The starting design is a 64-residue minibinder that lays its second and fourth helices against a largely helical surface of an HNH nuclease domain-containing protein from Streptomyces.

Target: MTSGLTPQHALRTWLLNVLAELGGSAPTGHALKRMERRYGTLLSPEDHEGTERDNEPKWHNRTRFERKRMERSGLLVPARESRGVWTLTEAGWDQFHLLRDTNAEFGTGAEDPPGPSAHTPKGDETPSRAEQTTQRIVRSTAVADYVKRVHDYSCQVCGIRLATPAGAYAEAAHIRALGRPHDGPDIPANVLCLCPNHHVLFDFGMLTISEDLTVADHSSGASPCRLREIPEHRIDRQYLAYHRAHHSGTARPFTS

Starting design: SLEEFRRFLASRDPTAVGLVVYFIEEEGSDADERAVEEAMRDGNPRVRAKAKAIYRYLRRVRQR

Computed backbone of the complex, before any changes:
Amino acid sequence: MTSGLTPQHALRTWLLNVLAELGGSAPTGHALKRMERRYGTLLSPEDHEGTERDNEPKWHNRTRFERKRMERSGLLVPARESRGVWTLTEAGWDQFHLLRDTNAEFGTGAEDPPGPSAHTPKGDETPSRAEQTTQRIVRSTAVADYVKRVHDYSCQVCGIRLATPAGAYAEAAHIRALGRPHDGPDIPANVLCLCPNHHVLFDFGMLTISEDLTVADHSSGASPCRLREIPEHRIDRQYLAYHRAHHSGTARPFTS
Amino acid sequence: SLEEFRRFLASRDPTAVGLVVYFIEEEGSDADERAVEEAMRDGNPRVRAKAKAIYRYLRRVRQR
């Protein structure tokens, strides 16, 4: 079982599981580290042998090879559209659910972590405080990844799509903030896909969004624009109203 | 083949479904998909359940 290289089909399954655990999308290095954490005891000595690349173990290279096959099979977003970031498609999520459900139904003793729900992730309406604290660098959830995916990592305010060597980059901005005192839910209706500049401005209340989705930029003289909304991602206006109320009246962005 | 799929799907190996799906997606033909359809009527209930799940997955993916 541990002799010889890990089969490619096993690496595919492990990658599906890890990506689902990370919310459907992860940088290559993060995915590989999680795979090692979850499945490292199943790797053989041959899997750990170096390649011609600076001490990269063979299983890393073979996972990158499998990732390309998964892209070709429609399970992952093409590398051109998500450079340096591995992202499940809807078909990738469907295969993850197939494998988890059939494994659970016939009880083999190995349990995978719970996966997200089907199409639109349900999210966590009351995210745990411990989870929020430990994820201070990267706040990647199924909700955040869904919202970024459906907007193709383009800012809903300005349309910029930041291409990087690691792939397209955008931030998930909670309209009603997570955690105390706001306790906003982690659901798609409460999340925007924004570039870093507009995310910062939004969090400080320098951008406000009206019920008709007019974006007012209070930091500049720029003309108002309309927030980009699509049918796959409907924003609940109650959260926009909450955000406007929180940043008006008695509190100034620079004093809090 | 059908006989090979039946043997994998009958096993308690947690990787069996993943192996069958991997083969169909990477090297499979219409004959392999027909083998899954035939396995939906297998005498072994474990084989039937797994084959039905695989079949539903394949149809869903193809309809996109």
């Amino acid at each position: 079982m541990t002799s010889g290289l890990t089969p490619q089909h096993a690496l595919r399954t492990w990658l599906l599981n890890v990506l689902a655990e990370l919310g459907g999308s992860a940088p290559t290095g993060h995915a590989l580290k999680r795979m090692e954490r979850r499945y490292g005891t199943l790797l053989s000595p041959e899997d750990h042998e170096g390649t011609e690349r600076d001490n990269e173990p063979k299983w890393h290279n073979r996972t990158r090879f499998e990732r390309k096959r998964m892209e070709r099979s429609g399970l992952l977003v093409p590398a051109r559209e998500s450079r340096g970031v591995w992202t499940l498609t809807e078909a990738g999520w469907d295969q993850f659910h197939l494998l988890r459900d059939t494994n659970a139904e016939f009880g083999t003793g190995a349990e995978d972590p719970p996966g997200p729900s089907a199409h639109t992730p349900k999210g966590d309406e009351t995210p745990s405080r411990a989870e929020q604290t430990t994820q201070r660098i990267v706040r990647s959830t199924a909700v955040a990844d869904y919202v970024k995916r459906v907007h193709d990592y383009s800012c809903q305010v300005c349309g910029i799509r930041l291409a990087t060597p690691a792939g397209a980059y955008a931030e998930a901005a909670h309209i009603r903030a997570l955690g105390r005192p706001h306790d906003g839910p982690d659901i798609p209706a409460n999340v925007l896909c924004l570039c870093p500049n507009h995310h910062v401005l939004f969090d400080f209340g320098m951008l406000t969004i009206s019920e008709d989705l007019t974006v007012a930029d209070h930091s500049s003289g720029a003309s108002p624009c309309r927030l980009r909304e699509i049918p796959e991602h409907r924003i609940d206006r109650q959260y926009l109203a909450y955000h406007r109320a929180h940043h008006s009246g008695t509190a100034r962005p620079f004093t809090s | 083949s059908l006989e090979e799929f039946r043997r994998f799907l009958a096993s308690r190996d947690p990787t069996a479904v993943g192996l069958v799906v991997y083969f169909i997606e990477e090297e499979g033909s219409d004959a392999d998909e027909r083998a899954v359809e035939e396995a939906m009527r297998d005498g072994n209930p474990r084989v039937r359940a797994k084959a039905k799940a695989i079949y539903r997955y394949l149809r869903r993916v193809r309809q996109r």

On the binder's helix 2, V17 and L19 supply nonpolar contacts, while Y22, E25 and E26 meet a polar patch around the target's R12 and R69. On helix 4, R46, A49 and K50 gather around the target's F106, Y57 lies along its D94, Q95 and L98, and R60 pairs with its D94.

All structures and effects here are a model's predictions, plausible but never checked by experiment. Each step mutates the parent sequence, the best design so far, and is judged against it.

## Step 1: G18D and L19Y

After G18D and L19Y, does the binder hold the target more or less avidly? Far less avidly, the model predicts, and it finds no reliable placement. In the parent, G18 grazes the target's L99 and L19 rests against its H9. Either larger side chain might crowd the interface. We discard both.

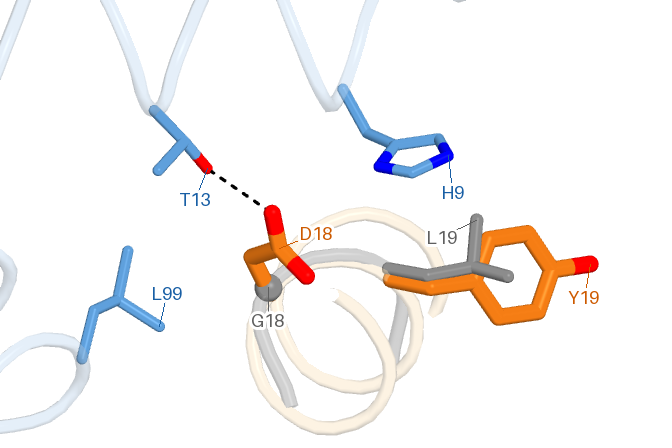
G18D and L19Y near the target's H9, T13 and L99, with old side chains gray, new ones orange and target residues blue. These views use one predicted model apiece and draw its polar contacts as dashes; only those that persist from model to model count as bonds in the text.

## Step 2: K50E

Is complex formation favoured or disfavoured by K50E? Strongly disfavoured, by prediction, with no dependable pose. The binder's K50 lies against the target's F106. Glutamate, shorter and negatively charged, is probably a poor neighbour for that aromatic ring, so lysine stays.

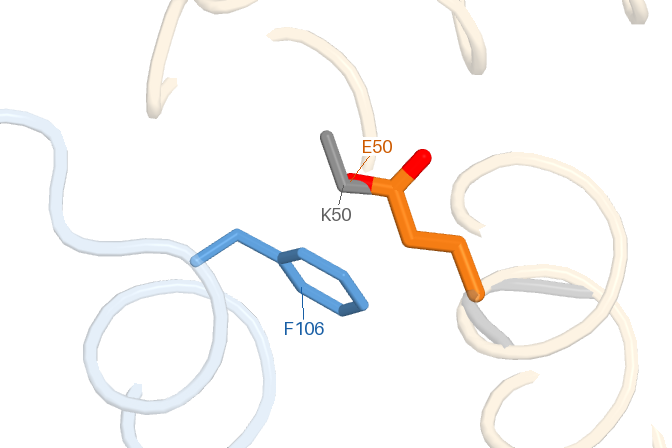
K50E beside the target's F106.

## Step 3: Y22S

Would you call Y22S a gain or a loss for binding? A predicted loss. Tyrosine touches the target's Q8, H9, R12 and E66 and hydrogen-bonds to E66 and R69, whereas serine only brushes R12. The binder moves, and its E26 loses a salt bridge to the target's R12. Serine seems too short to span this patch, and we keep tyrosine.

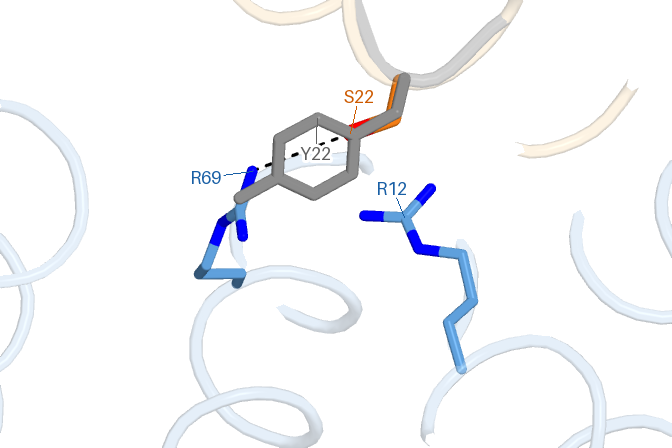
Y22S with the target's R12 and R69.

## Step 4: E25R and V61G

Is binding diminished in the variant with E25R and V61G? Yes, greatly in the model, which cannot settle on a complex. E25 pairs with the target's R12 and hydrogen-bonds to its Q95, so arginine would set like charges together. Glycine gives up V61's contact with the target's A91 and may loosen the helix. Either could be responsible, and neither is kept.

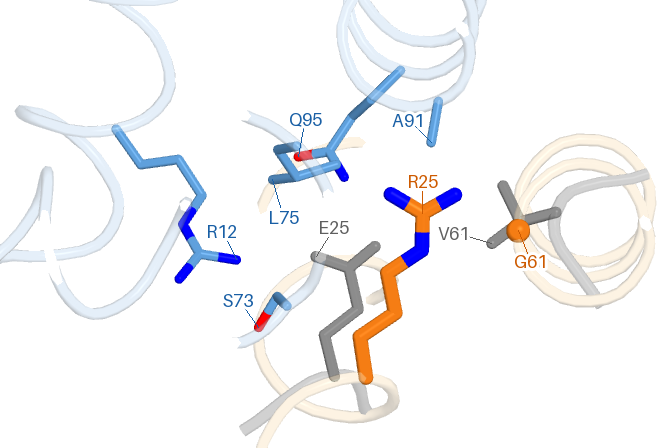
E25R and V61G among the target's R12, S73, A91 and Q95.

## Step 5: P14H and G18Y

How do P14H and G18Y affect the thermodynamic favourability of binding? The predicted favourability drops sharply, and the pose becomes uncertain. P14 normally touches the target's T108. This is another setback involving a side chain at binder position 18, hinting at little room beside the target's L99, though that change is never made alone. The parent stands.

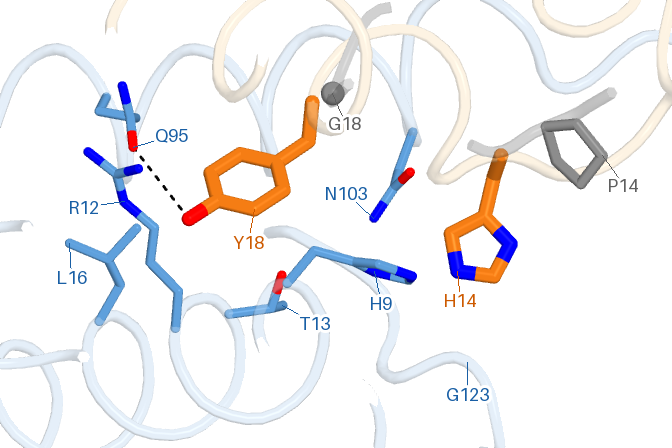
P14H and G18Y near the target's H9, T13, Q95 and N103.

## Step 6: P14L and E26D

What do P14L and E26D do to affinity? They lower the predicted affinity and leave no trustworthy pose. E26 forms salt bridges with the target's R12 and R69 and a hydrogen bond with its S73. Aspartate keeps the charge but may lack the reach, while losing proline could relax the binder's loop. We drop both.

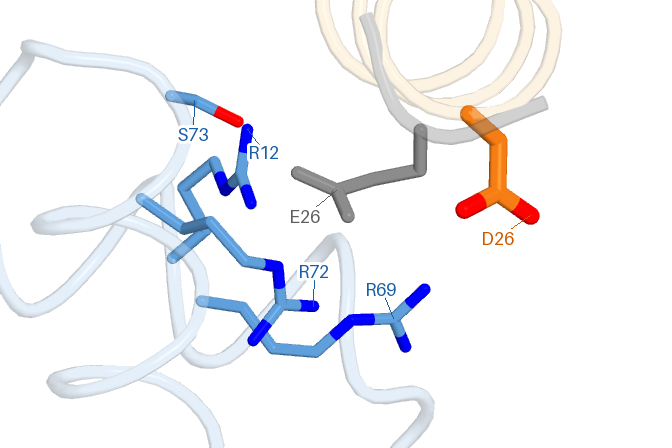
E26D with the target's R12, R69 and S73.

## Step 7: L19Q

After L19Q, does the binder bind more or less avidly? More avidly, the model suggests. Glutamine leans on the target's H9 just as leucine does, and the binder repositions. No new bond accounts for the gain, so the contacts leave it unexplained. L19Q enters the parent sequence.

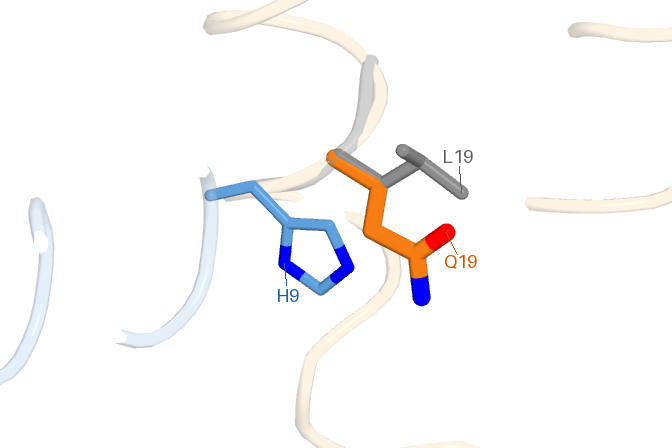
L19Q beside the target's H9.

## Step 8: F8D and V61R

Do F8D and V61R favour or disfavour complex formation? They favour it, according to the prediction. R61 retains valine's contact with the target's A91 and adds a hydrogen bond to the backbone of its S73. As the binder resettles, its V17 leaves the target's L98 and its E25 loses the salt bridge to R12.

Arginine's reach is a plausible benefit, but F8D could act through the binder's fold, although neither residue at that position steadily touches the target. Both are carried forward.

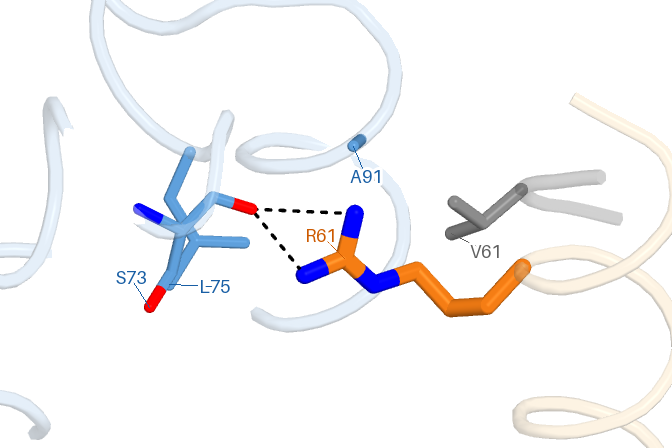
V61R with the target's S73, L75 and A91.

## Step 9: Y57K

Is Y57K a gain or a loss for binding, in your view? A large loss, as computed. Tyrosine covers the target's D94, Q95 and L98 and hydrogen-bonds to Q95, while lysine merely skims L75 and Q95. The binder shifts, and despite new salt bridges elsewhere, its R60 and R61 lose their bonds to the target's D94 and S73. The broad ring apparently steadies this end of the helix, and it stays.

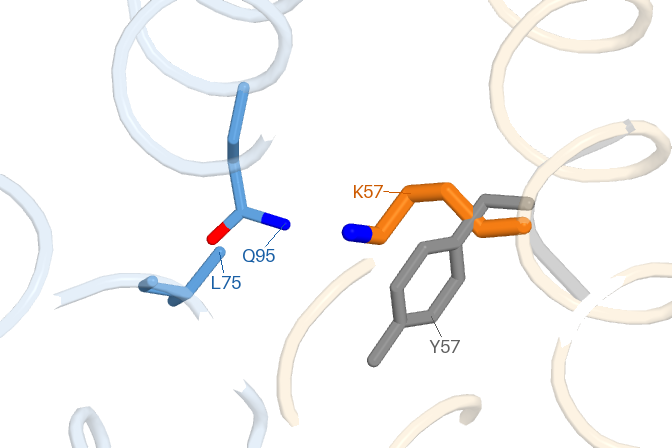
Y57K near the target's L75 and Q95.

## Step 10: Y57R

Is binding diminished in the Y57R variant? Yes, the predicted fall is steep. Arginine hydrogen-bonds to the target's S73 backbone but abandons tyrosine's contacts, and the binder's R60 and R61 again lose their bonds. Length and positive charge seem unable to replace an aromatic face, so the parent is unchanged.

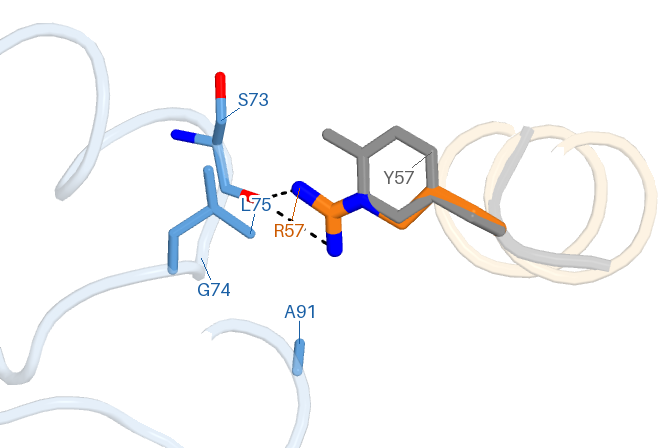
Y57R with the target's S73, G74, L75 and A91.

## Step 11: Y22R and R61Y

How is the favourability of binding affected by Y22R and R61Y? It goes far down in the model, with no convincing placement. Arginine at binder position 22 would bring positive charge beside the target's R12 and R69, and tyrosine at 61 may forfeit the bond to its S73 backbone. We cannot divide the blame, and keep neither.

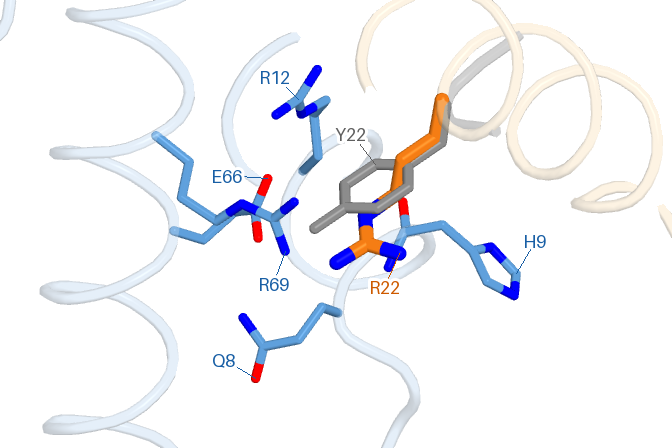
Y22R among the target's H9, R12, E66 and R69.

## Step 12: T15L and Q19L

Can you tell me what T15L and Q19L do to affinity? They raise the predicted affinity. T15 hardly reaches the target's H9, but L15 nestles against H9, A10 and T13, and the restored L19 still meets H9. In the adjusted pose, the binder's P14 backbone hydrogen-bonds to the target's N103 and V17 regains L98, while E26 lets go of S73.

Since glutamine earlier outperformed leucine at position 19, the added nonpolar surface at 15 is the likelier cause, though it is not tested alone. Both mutations join the parent sequence.

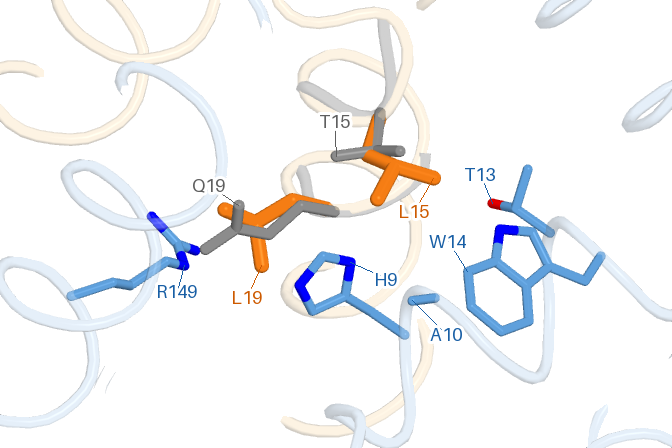
T15L and Q19L with the target's H9, A10 and T13.

## Step 13: R7V and D13I

With R7V and D13I, is binding more or less avid? Much less avid, by the model's estimate. Neither new residue steadily touches the target, and of the old pair only D13 does, grazing N103. Yet the binder moves, losing the bond from P14 to the target's N103 and L15's contacts with H9 and A10. The harm may be indirect, perhaps through the loop before helix 2. Both are set aside.

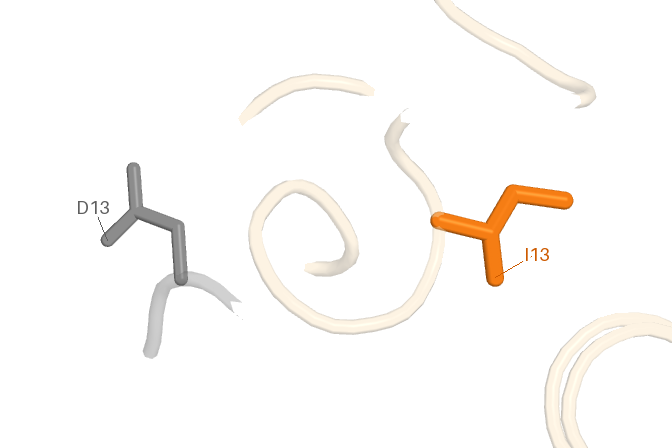
D13I, with no target residue close enough to be drawn.

## Step 14: R46K and Y57S

Is the complex favoured or disfavoured by R46K and Y57S? Heavily disfavoured, the model says. K46 trades arginine's contact with the target's F106 for a salt bridge to its D112. S57 keeps only a faint touch on the target's L98. Losing the ring probably matters, as with the other replacements at 57, but R46K may contribute. We retain the parent.

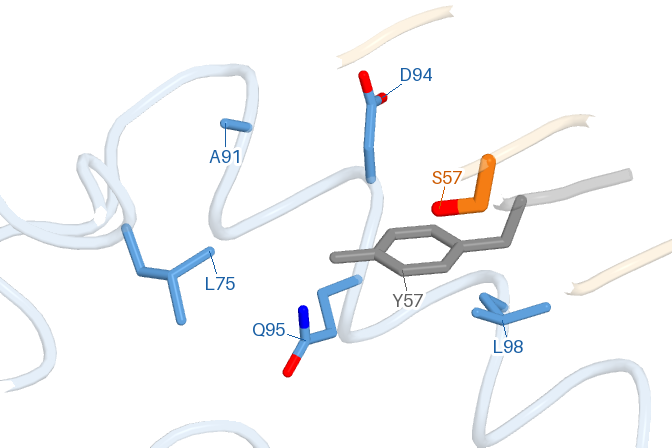
Y57S near the target's D94, Q95 and L98.

## Step 15: P14H and V17L

Do P14H and V17L amount to a gain or a loss for binding? A loss, by prediction. H14 preserves the backbone bond to the target's N103 and leans on N103 and T108. L17 keeps valine's contacts with the target's L99 and T102 but exchanges L98 for N103. The binder's L15 slips off the target's H9, and E26 loses its close fit against R12. Despite added contacts elsewhere, the bulkier pair may unseat helix 2, and neither is adopted.

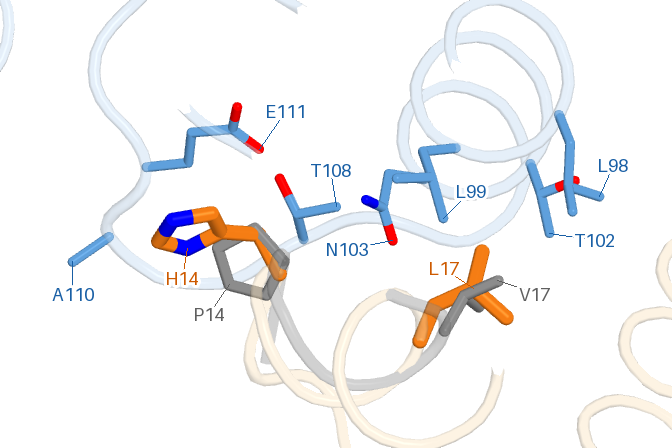
P14H and V17L with the target's L98, L99, T102, N103 and T108.

## Step 16: L15T and V17K

Is binding diminished by L15T and V17K? Yes, severely in the prediction, and no credible pose emerges. Threonine presumably surrenders leucine's grip on the target's H9, A10 and T13, while lysine puts charge where valine meets L98, L99 and T102. Earlier parents dock with T15, which casts suspicion on V17K without isolating it. Both are rejected.

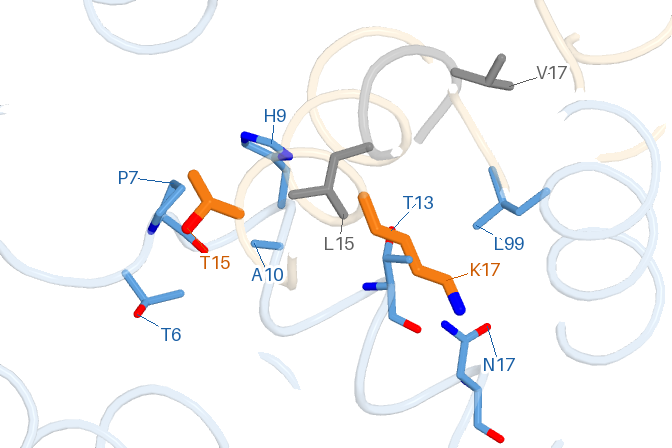
L15T and V17K near the target's H9, A10, T13 and L99.

## Step 17: K50R and R60K

How does the favourability of binding respond to K50R and R60K? As modelled, it is about the same. R50 leaves the target's F106 for T102, hydrogen-bonding to its backbone. K60 preserves the salt bridge to the target's D94 and adds one to E90, while the binder's V17 loses L98. Both mutations conserve a long, positive side chain, which may explain the tolerance. The parent remains.

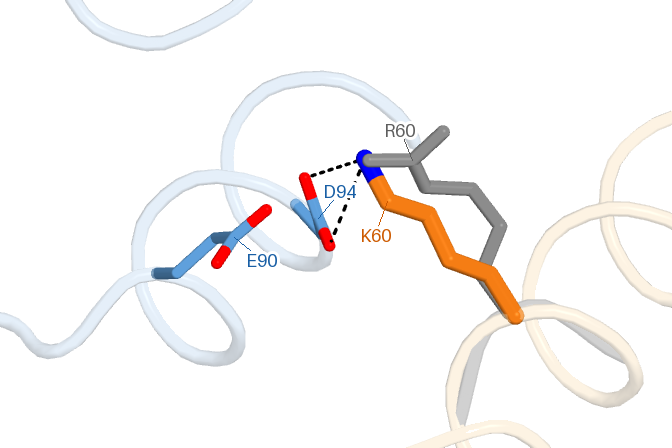
R60K with the target's E90 and D94.

## Step 18: E3R and A53G

What do E3R and A53G do to affinity? They leave the predicted affinity essentially unchanged. Binder position 3 has no lasting target contact either way. A53 lightly touches the target's L98 and T102, and glycine still brushes L98, so little seems to be at stake. Neither is carried forward.

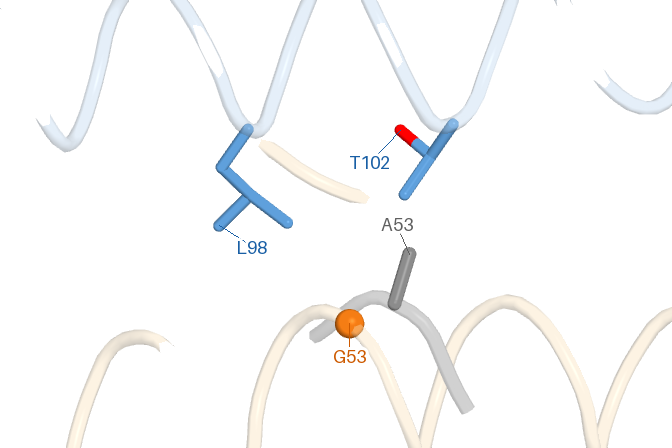
A53G near the target's L98 and T102.

## What this target wants

The best design comes from step 12 and carries F8D, T15L and V61R, with position 19 back at leucine. Its modelled interface is confident, and its predicted binding is far better than the starting design's.

Final design: SLEEFRRDLASRDPLAVGLVVYFIEEEGSDADERAVEEAMRDGNPRVRAKAKAIYRYLRRRRQR

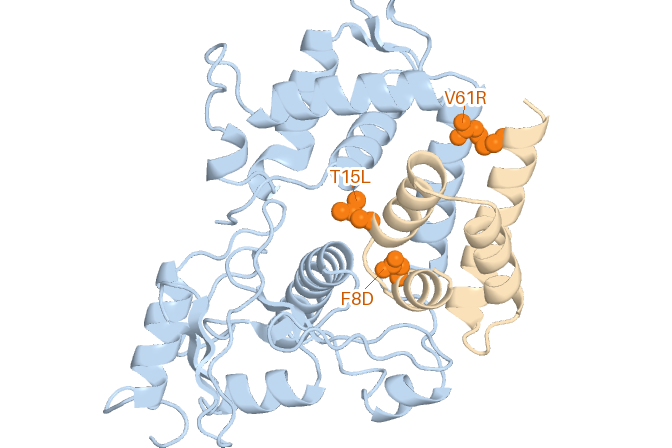
The final complex, with the target pale blue, the binder pale orange and side chains that differ from the start as orange spheres.

The predictions favour tyrosines at binder positions 22 and 57, where a ring offers broad contact and a hydroxyl offers hydrogen bonding. On helix 2, they favour leucine at 15 against the target's H9, A10 and T13, a compact valine at 17 against L98, L99 and T102, and glutamates at 25 and 26 facing the patch of R12 and R69. Position 19 accepts leucine or glutamine.

On helix 4, they favour long, positive side chains: lysine or arginine at 50 near the target's F106 and T102, either one at 60 opposite D94, and arginine at 61 reaching the S73 backbone.

The clearest things to avoid are replacing either tyrosine and making position 50 acidic. Paired mutations also warn, less conclusively, against charge at 17, enlarging G18, reversing E25, shortening E26 and disturbing the binder's loop at D13 and P14.